Side-chain replacements in a minibinder against a histidine triad protein

The target is the histidine triad (HIT) protein of Corynebacterium otitidis.

Target sequence: MSSVFSKIIAGELPGRFVYRTDTVAAFLTIEPVAYGHTLVVPVEEVDKWTDLSPELWAEVSRVARLVGRAVEESFECERAGLLIAGFEVPHAHVHVFPASDMSGYSLAAALSPDETDDAKMDDAAEKLRRALGTDSDGRPA

Starting minibinder sequence: MELNPEEKEPNRRLLKKDIHAWLERHGLGKSYQLLSEMRDIGRDRYSLDAQDTYQAMREEMREFREELKRR

Modelled complex:
């Protein structure tokens, strides 16, 4: 049974991709703590980040850093936040989001999909793609 | 097989009933699990595409949240 993130990566569910390669995908979460909140996800379905191969972890980390820089360039924030939890979806994912204090780290306070504005979500994805130099599907040029 | 808008509306309402039943059992706060399960149902039972399913989920979650405020 494939994870919800595998379904998004495969195009079976909607996704607002901002960066993607053959091995890593970055797309906006449907539960953002702030607009621009991105998930960086290995294409290979591995439950715990500690079970990723060193090479795949390096690639996830490389992309997370690129996304973090794009977040800082595109949104008003003190810095990009970075965290790994993994209790809802058993597919490794790194959260990268604009943050200005510790309250920005509260996943429990995130907006639910019914609370997000589609236009603001689309705008956030476009800002990140511009900063990352990627097309509307998140592919680098 | 894709439905035109008039054919989709009855099926969207049926999917929203399934979403409501799911929310009664599991509550808000598990949105990715809800989306994944409703994607399968929306496709297989109601011939709805992914975007239709996602928007039906958002609509019913909003209605459910308002209902909870009245309880």

All structures and outcomes here are computed predictions, with no experimental confirmation.

1. The first trial combines K30S, L35Y and R58Y. Binder Lys30, in a loop, grazes target Glu88, and Leu35, in helix 2, rests on target Leu13. Binder Arg58, in helix 3, lies against the target's Pro113, hydrogen-bonds to the backbone of Pro113 and Thr116, and forms a salt bridge with Asp118. The variant comes out far behind in the prediction, so the starting sequence remains the working design. No reliable pose emerges; losing the arginine's charge is one plausible cause.

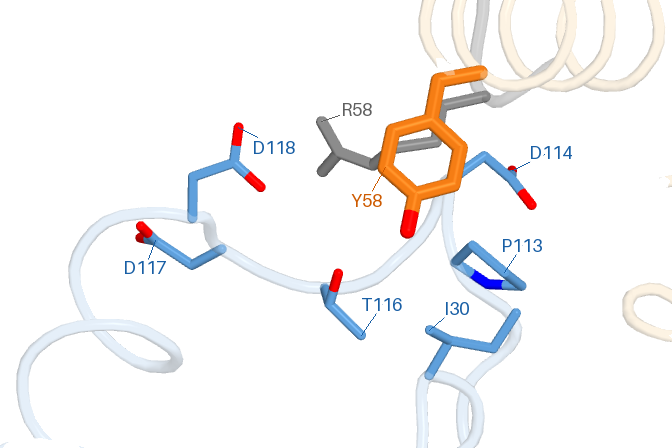
Position 58 in R58Y near target Pro113, Thr116 and Asp118, with the old side chain gray, the new one orange and target residues blue. In every panel, a dashed line is a polar contact in that particular model; the discussion ignores those that don't recur across predictions.

2. Next come R39K, A50I and R65K. Binder Arg39 hydrogen-bonds to the target's Glu12 backbone and leans on Leu13, while binder Ala50 touches target Leu13 and Pro14. Binder Arg65 engages the target's Ser112 by a hydrogen bond and Asp114 and Glu115 by salt bridges. Computed binding falls sharply, and the set is dropped. The binder cannot be placed with confidence. Lysine may not reproduce arginine's spread of hydrogen bonds, or isoleucine may crowd position 50.

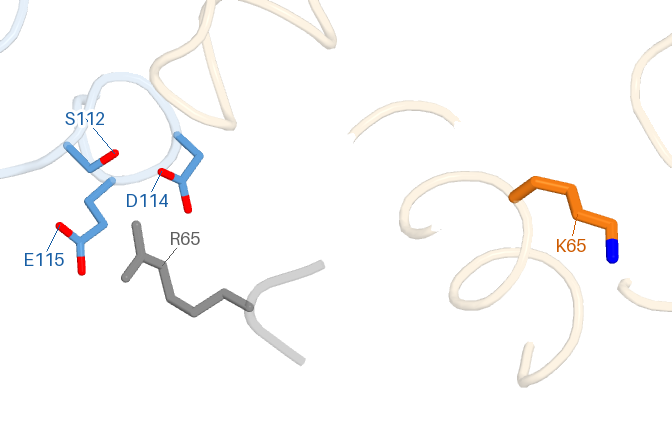
R65K overlaid on the earlier pose, beside target Ser112, Asp114 and Glu115.

3. S31N and L35R both alter helix 2. Binder Ser31 hydrogen-bonds to target Glu31, touches Pro113 and bonds through its backbone to Glu88; binder Leu35 covers target Leu13. The pair ranks far worse and is discarded. There is no dependable structure to inspect, but a charged arginine seems ill suited to a nonpolar contact.

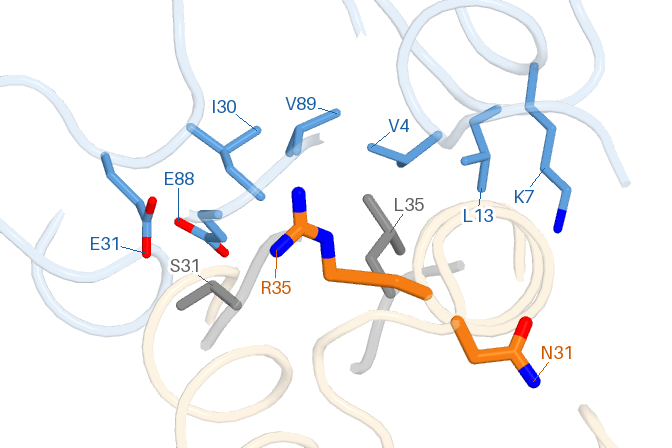
S31N and L35R overlaid on the earlier pose, among target Val4, Leu13, Glu31 and Glu88.

4. K30L accompanies R58Y, replacing the lysine at the edge of target Glu88 and the arginine paired with target Asp118. The prediction is much poorer, leaving the working design unchanged. Binder Leu30 settles against target Glu88 and Tyr58 against target Pro113 and Asp114, while binder Ala50 leaves target Pro14. The arginine's salt bridge and hydrogen bonds are gone, and ring packing probably cannot compensate.

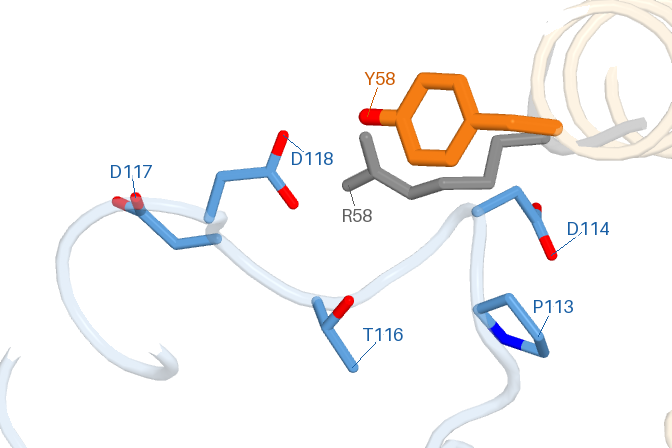
R58Y beside target Pro113, Asp114, Thr116 and Asp118.

5. This trial joins S31T, Y32W and R62K. Binder Ser31 bonds to target Glu31, and Arg62 just reaches target Asp114. Binder Tyr32 nestles among the target's Val4, Phe5, Ile30, Leu39 and Val89, hydrogen-bonding to Thr29 and the Ile30 backbone. The replacements are predicted to be tolerated, ranking about level, and are not adopted. Binder Thr31 keeps the serine's contacts, and Lys62 rests on target Asp114. Binder Trp32 fills the same pocket and extends to target Ile8, so added packing may offset the loss of the tyrosine's side-chain hydrogen bonds.

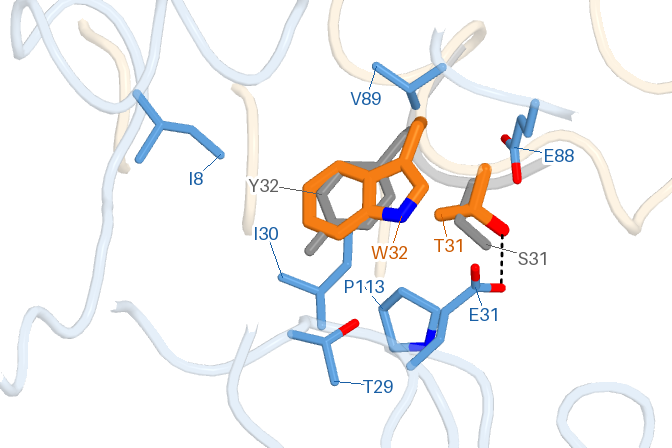
Y32W and S31T with target Ile8, Thr29, Ile30, Glu31 and Val89.

6. Y32A, R62K and R65V replace the pocket tyrosine and the binder arginines facing target Asp114. Together they are predicted to be severely damaging and are rejected. No convincing pose results. Since R62K appeared in a tolerated variant, an emptied pocket and the lost salt bridges of binder Arg65 are likelier explanations.

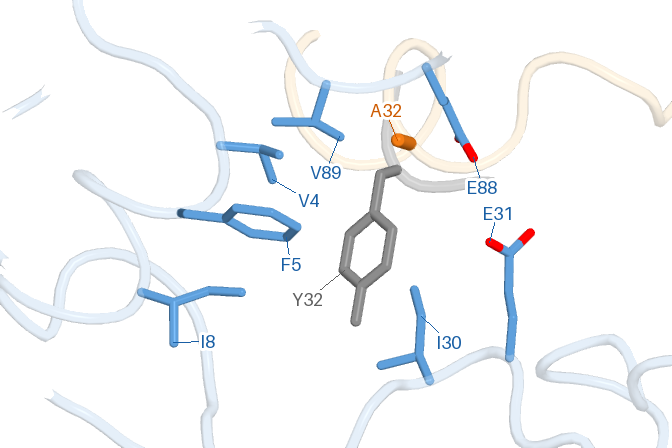
Y32A overlaid on the earlier pose, facing target Val4, Phe5, Ile30 and Val89.

7. Y32N and R58P change the binder's ring beside target Phe5 and its link to target Asp118. The variant falls far behind in the prediction and is set aside. Its placement is uncertain. Asparagine is small and polar for a hydrophobic pocket, and proline may disrupt helix 3.

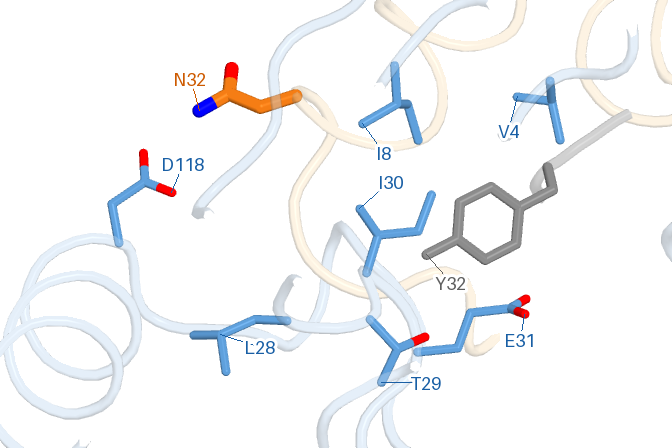
Y32N overlaid on the earlier pose, near target Val4, Thr29 and Ile30.

8. Y54H and R62V both fall in helix 3, where binder Tyr54 lies on target Pro14 and Ile30, and Arg62 brushes target Asp114. Computed binding goes down, and neither is kept. Binder Val62 contacts target Asp114, but His54 finds no lasting partner. Binder Tyr32 also loses its bond to target Thr29, and Ala50 its contact with target Pro14. The smaller, more polar ring probably covers this nonpolar surface poorly.

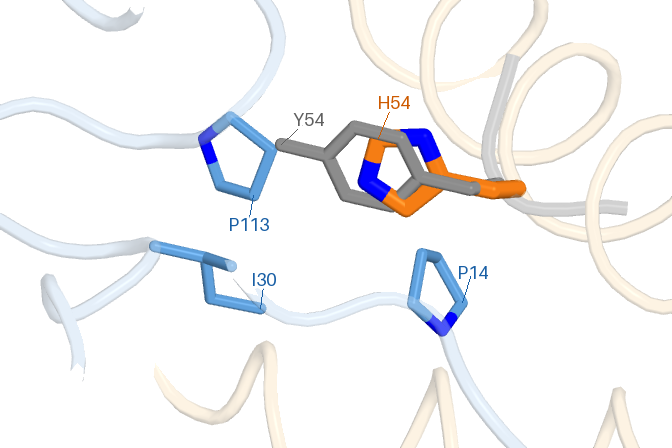
Y54H beside target Pro14, Ile30 and Pro113.

9. S31T, Y54E and R65I replace the binder's partners for target Glu31, for Pro14 and Ile30, and for Asp114 and Glu115, respectively. The combination ranks much worse and is abandoned. The model finds no trustworthy pose. S31T was tolerated in trial 5, which points toward the charge placed on a nonpolar surface at 54, or the charge removed at 65.

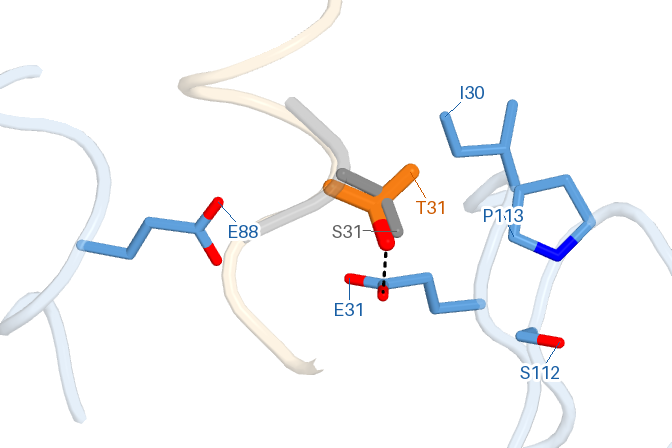
S31T with target Ile30, Glu31, Glu88 and Pro113.

10. G29N, Q55H and M61Y are tried together. Binder Gly29 skims target Glu31 and Glu88, Gln55 skims target Asp118, and Met61 lies across target Pro113 and Asp114. The set is predicted to destabilize the complex greatly and goes no further. Binder Asn29 stays marginal, His55 has no persistent contact, Tyr61 adds target Ser112, and Ala50 loses target Pro14. These modest shifts do not explain so large a decline.

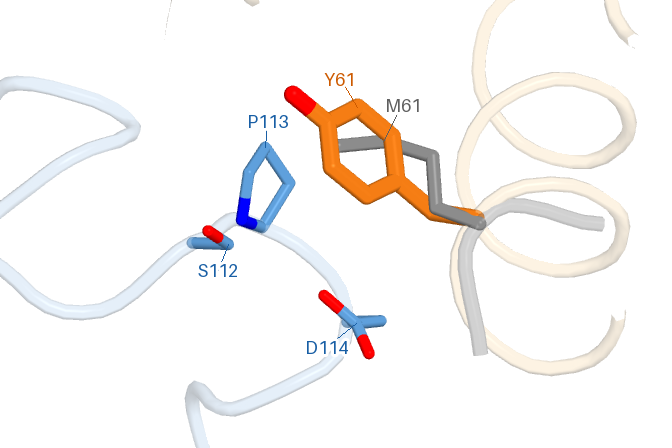
M61Y against target Ser112, Pro113 and Asp114.

11. The replacements here are S36L, R39A and Q51R. Binder Ser36 touches target Val4 and hydrogen-bonds to Lys7, binder Arg39 engages target Glu12 and Leu13, and binder Gln51 grazes target Pro14. The variant comes out ahead in the prediction and becomes the working design. Binder Leu36 packs against target Val4 and Lys7, while Ala39 scarcely meets the target and Arg51 makes no stable contact. Binder Leu35 gains target Val4 and Tyr54 gains target Pro113, although Asp40 loses its salt bridge to target Lys7 and Ala50 leaves target Pro14. Broader hydrophobic packing may outweigh the lost polar bonds, but no replacement can be credited individually.

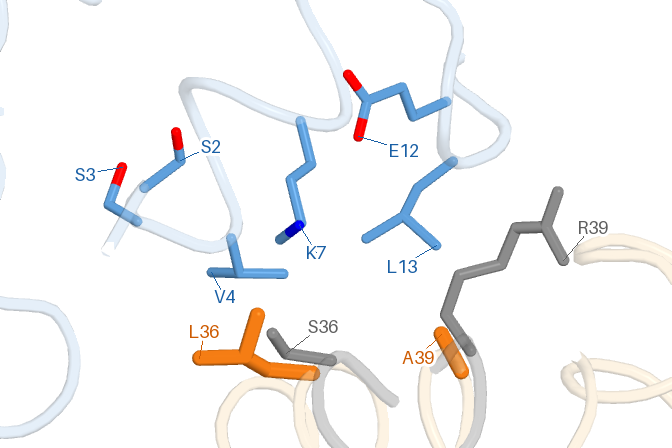
S36L and R39A near target Val4, Lys7, Glu12 and Leu13.

12. Y32I, A50H and R65Y alter the pocket tyrosine, the alanine on target Leu13 and the arginine bridging target Asp114 and Glu115. Computed binding drops steeply, so the design from trial 11 stands. No pose is well supported. Isoleucine may underfill the pocket, histidine may be too bulky, and tyrosine cannot form salt bridges.

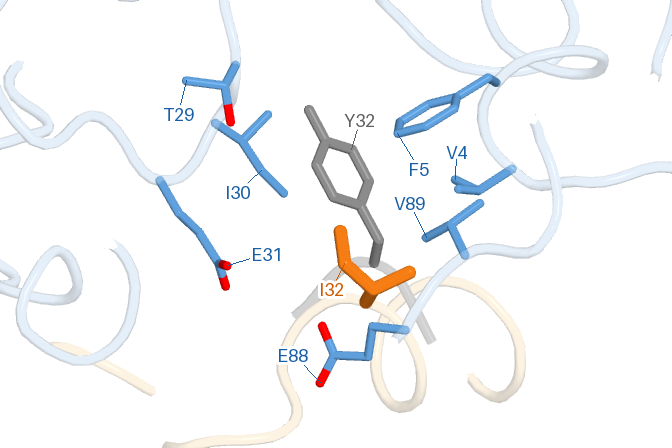
Y32I among target Val4, Phe5, Ile30 and Val89.

13. P10A and A50G replace binder Pro10, in helix 1 and without regular target contact, and Ala50, which rests on target Leu13. The pair is predicted to be advantageous and is carried forward. Binder Ala10 remains off the interface, and Gly50 only skirts target Glu12, Leu13 and Pro14. Binder Ala39 now packs on target Leu13, and Asp40 regains its salt bridge to target Lys7, though binder Arg43 approaches that like charge and Arg62 loosens from target Asp114. Glycine may let the helices settle differently, or alanine may steady helix 1; the trial cannot separate these.

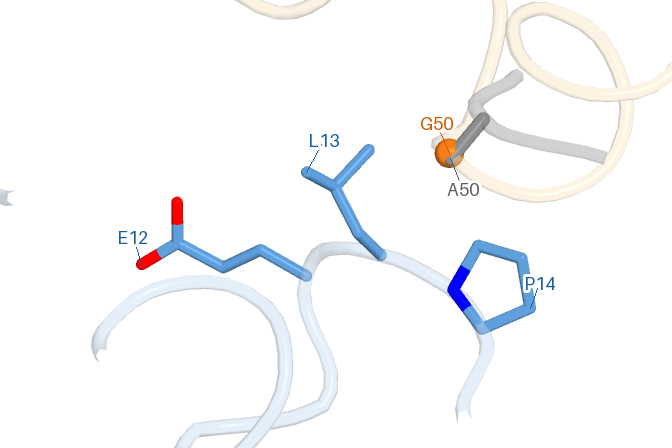
A50G beside target Glu12, Leu13 and Pro14.

14. Y32M, R58E and R62I change the pocket tyrosine, the partner of target Asp118 and the arginine bordering target Asp114. The result ranks far worse than the working design and is not retained. Binder Met32 keeps part of the pocket but loses target Leu39 and the hydrogen bonds. Binder Ile62 touches target Asp114, and Tyr54 leaves target Pro113. Binder Glu58 sits near target Asp118, probably turning attraction into repulsion.

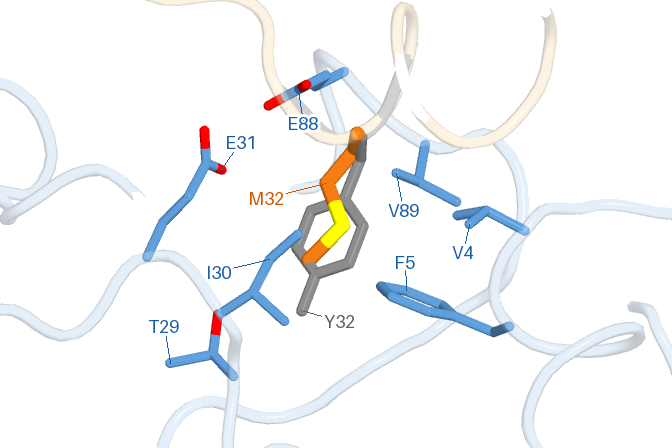
Y32M with target Val4, Phe5, Ile30 and Val89.

15. R43K and M57Q replace binder Arg43, near target Lys7, and Met57, which packs on target Pro113. The pair is predicted to be highly damaging and is dropped. No confident arrangement is found. Because lysine preserves the charge at 43, the polar glutamine facing proline is the more natural suspect.

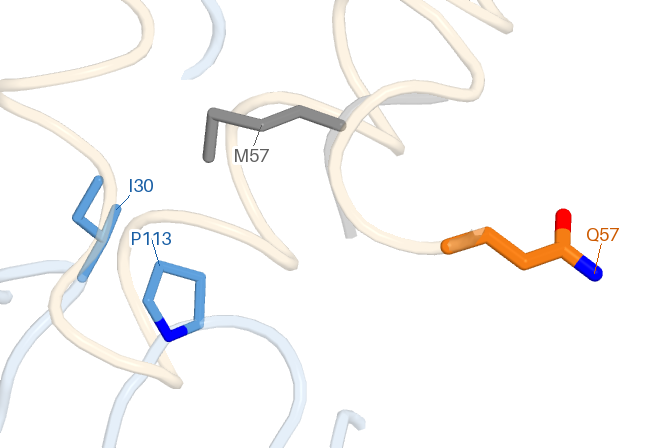
M57Q overlaid on the earlier pose, near target Ile30 and Pro113.

16. R58Y and M61W put rings in place of the binder's arginine at target Asp118 and methionine over target Pro113 and Asp114. Computed binding goes down heavily, and the working design is unchanged. Binder Tyr58 touches target Pro113 and Asp114, while Trp61 meets target Ser112 and hydrogen-bonds to Asp114. Binder Ser31 gains target Ile30, but both Trp61 and Tyr54 are off target Pro113. As in trial 4, the missing arginine bonds are a likely cost.

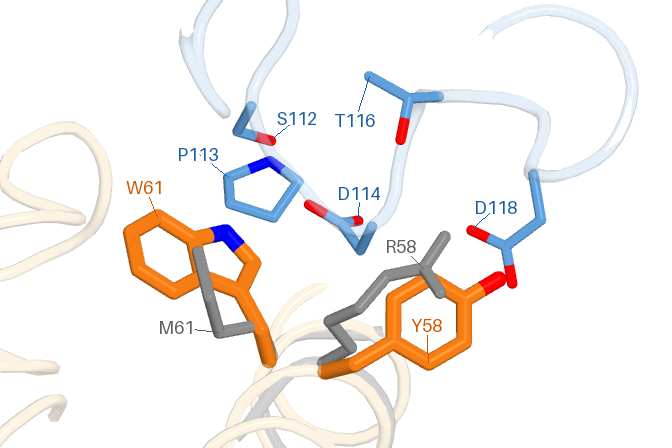
R58Y and M61W with target Ser112, Pro113, Asp114 and Asp118.

The best design overall comes from trial 13. It carries P10A, S36L, R39A, A50G and Q51R, ranks better than the start, and has a confidently predicted interface.

Final sequence: MELNPEEKEANRRLLKKDIHAWLERHGLGKSYQLLLEMADIGRDRYSLDGRDTYQAMREEMREFREELKRR

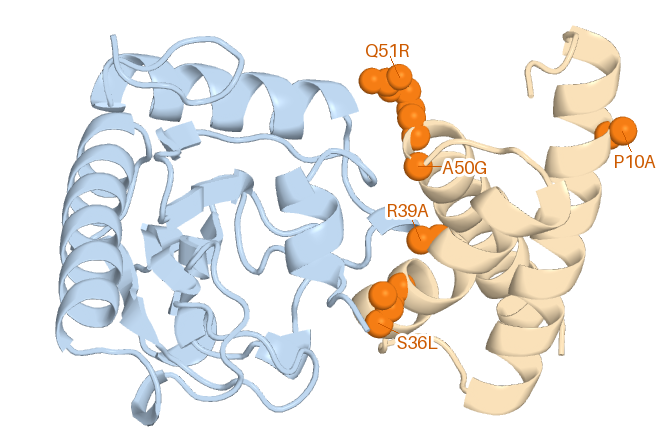
The final complex, with the target pale blue, the binder pale orange and side chains that differ from the start as orange spheres.

Because replacements always came in groups, preferences at individual positions are inferences. The predictions favor a large aromatic at binder position 32, tyrosine or possibly tryptophan, in the pocket lined by target Val4, Phe5, Ile30, Leu39 and Val89. Beside it, serine or threonine at 31 can bond to target Glu31. They favor leucines at binder positions 35 and 36 and small residues at 39 and 50 along the target's Val4, Lys7 and Leu13. Binder Tyr54, Met57 and Met61 cover target Pro113, while binder Arg58 and Arg65 answer the target's acidic Asp118, Asp114 and Glu115. The changes to avoid, on this computed evidence, are a smaller side chain at 32, loss of either of those arginines, polar or charged replacements at 35, 54 or 57, and added bulk at 50 or 61.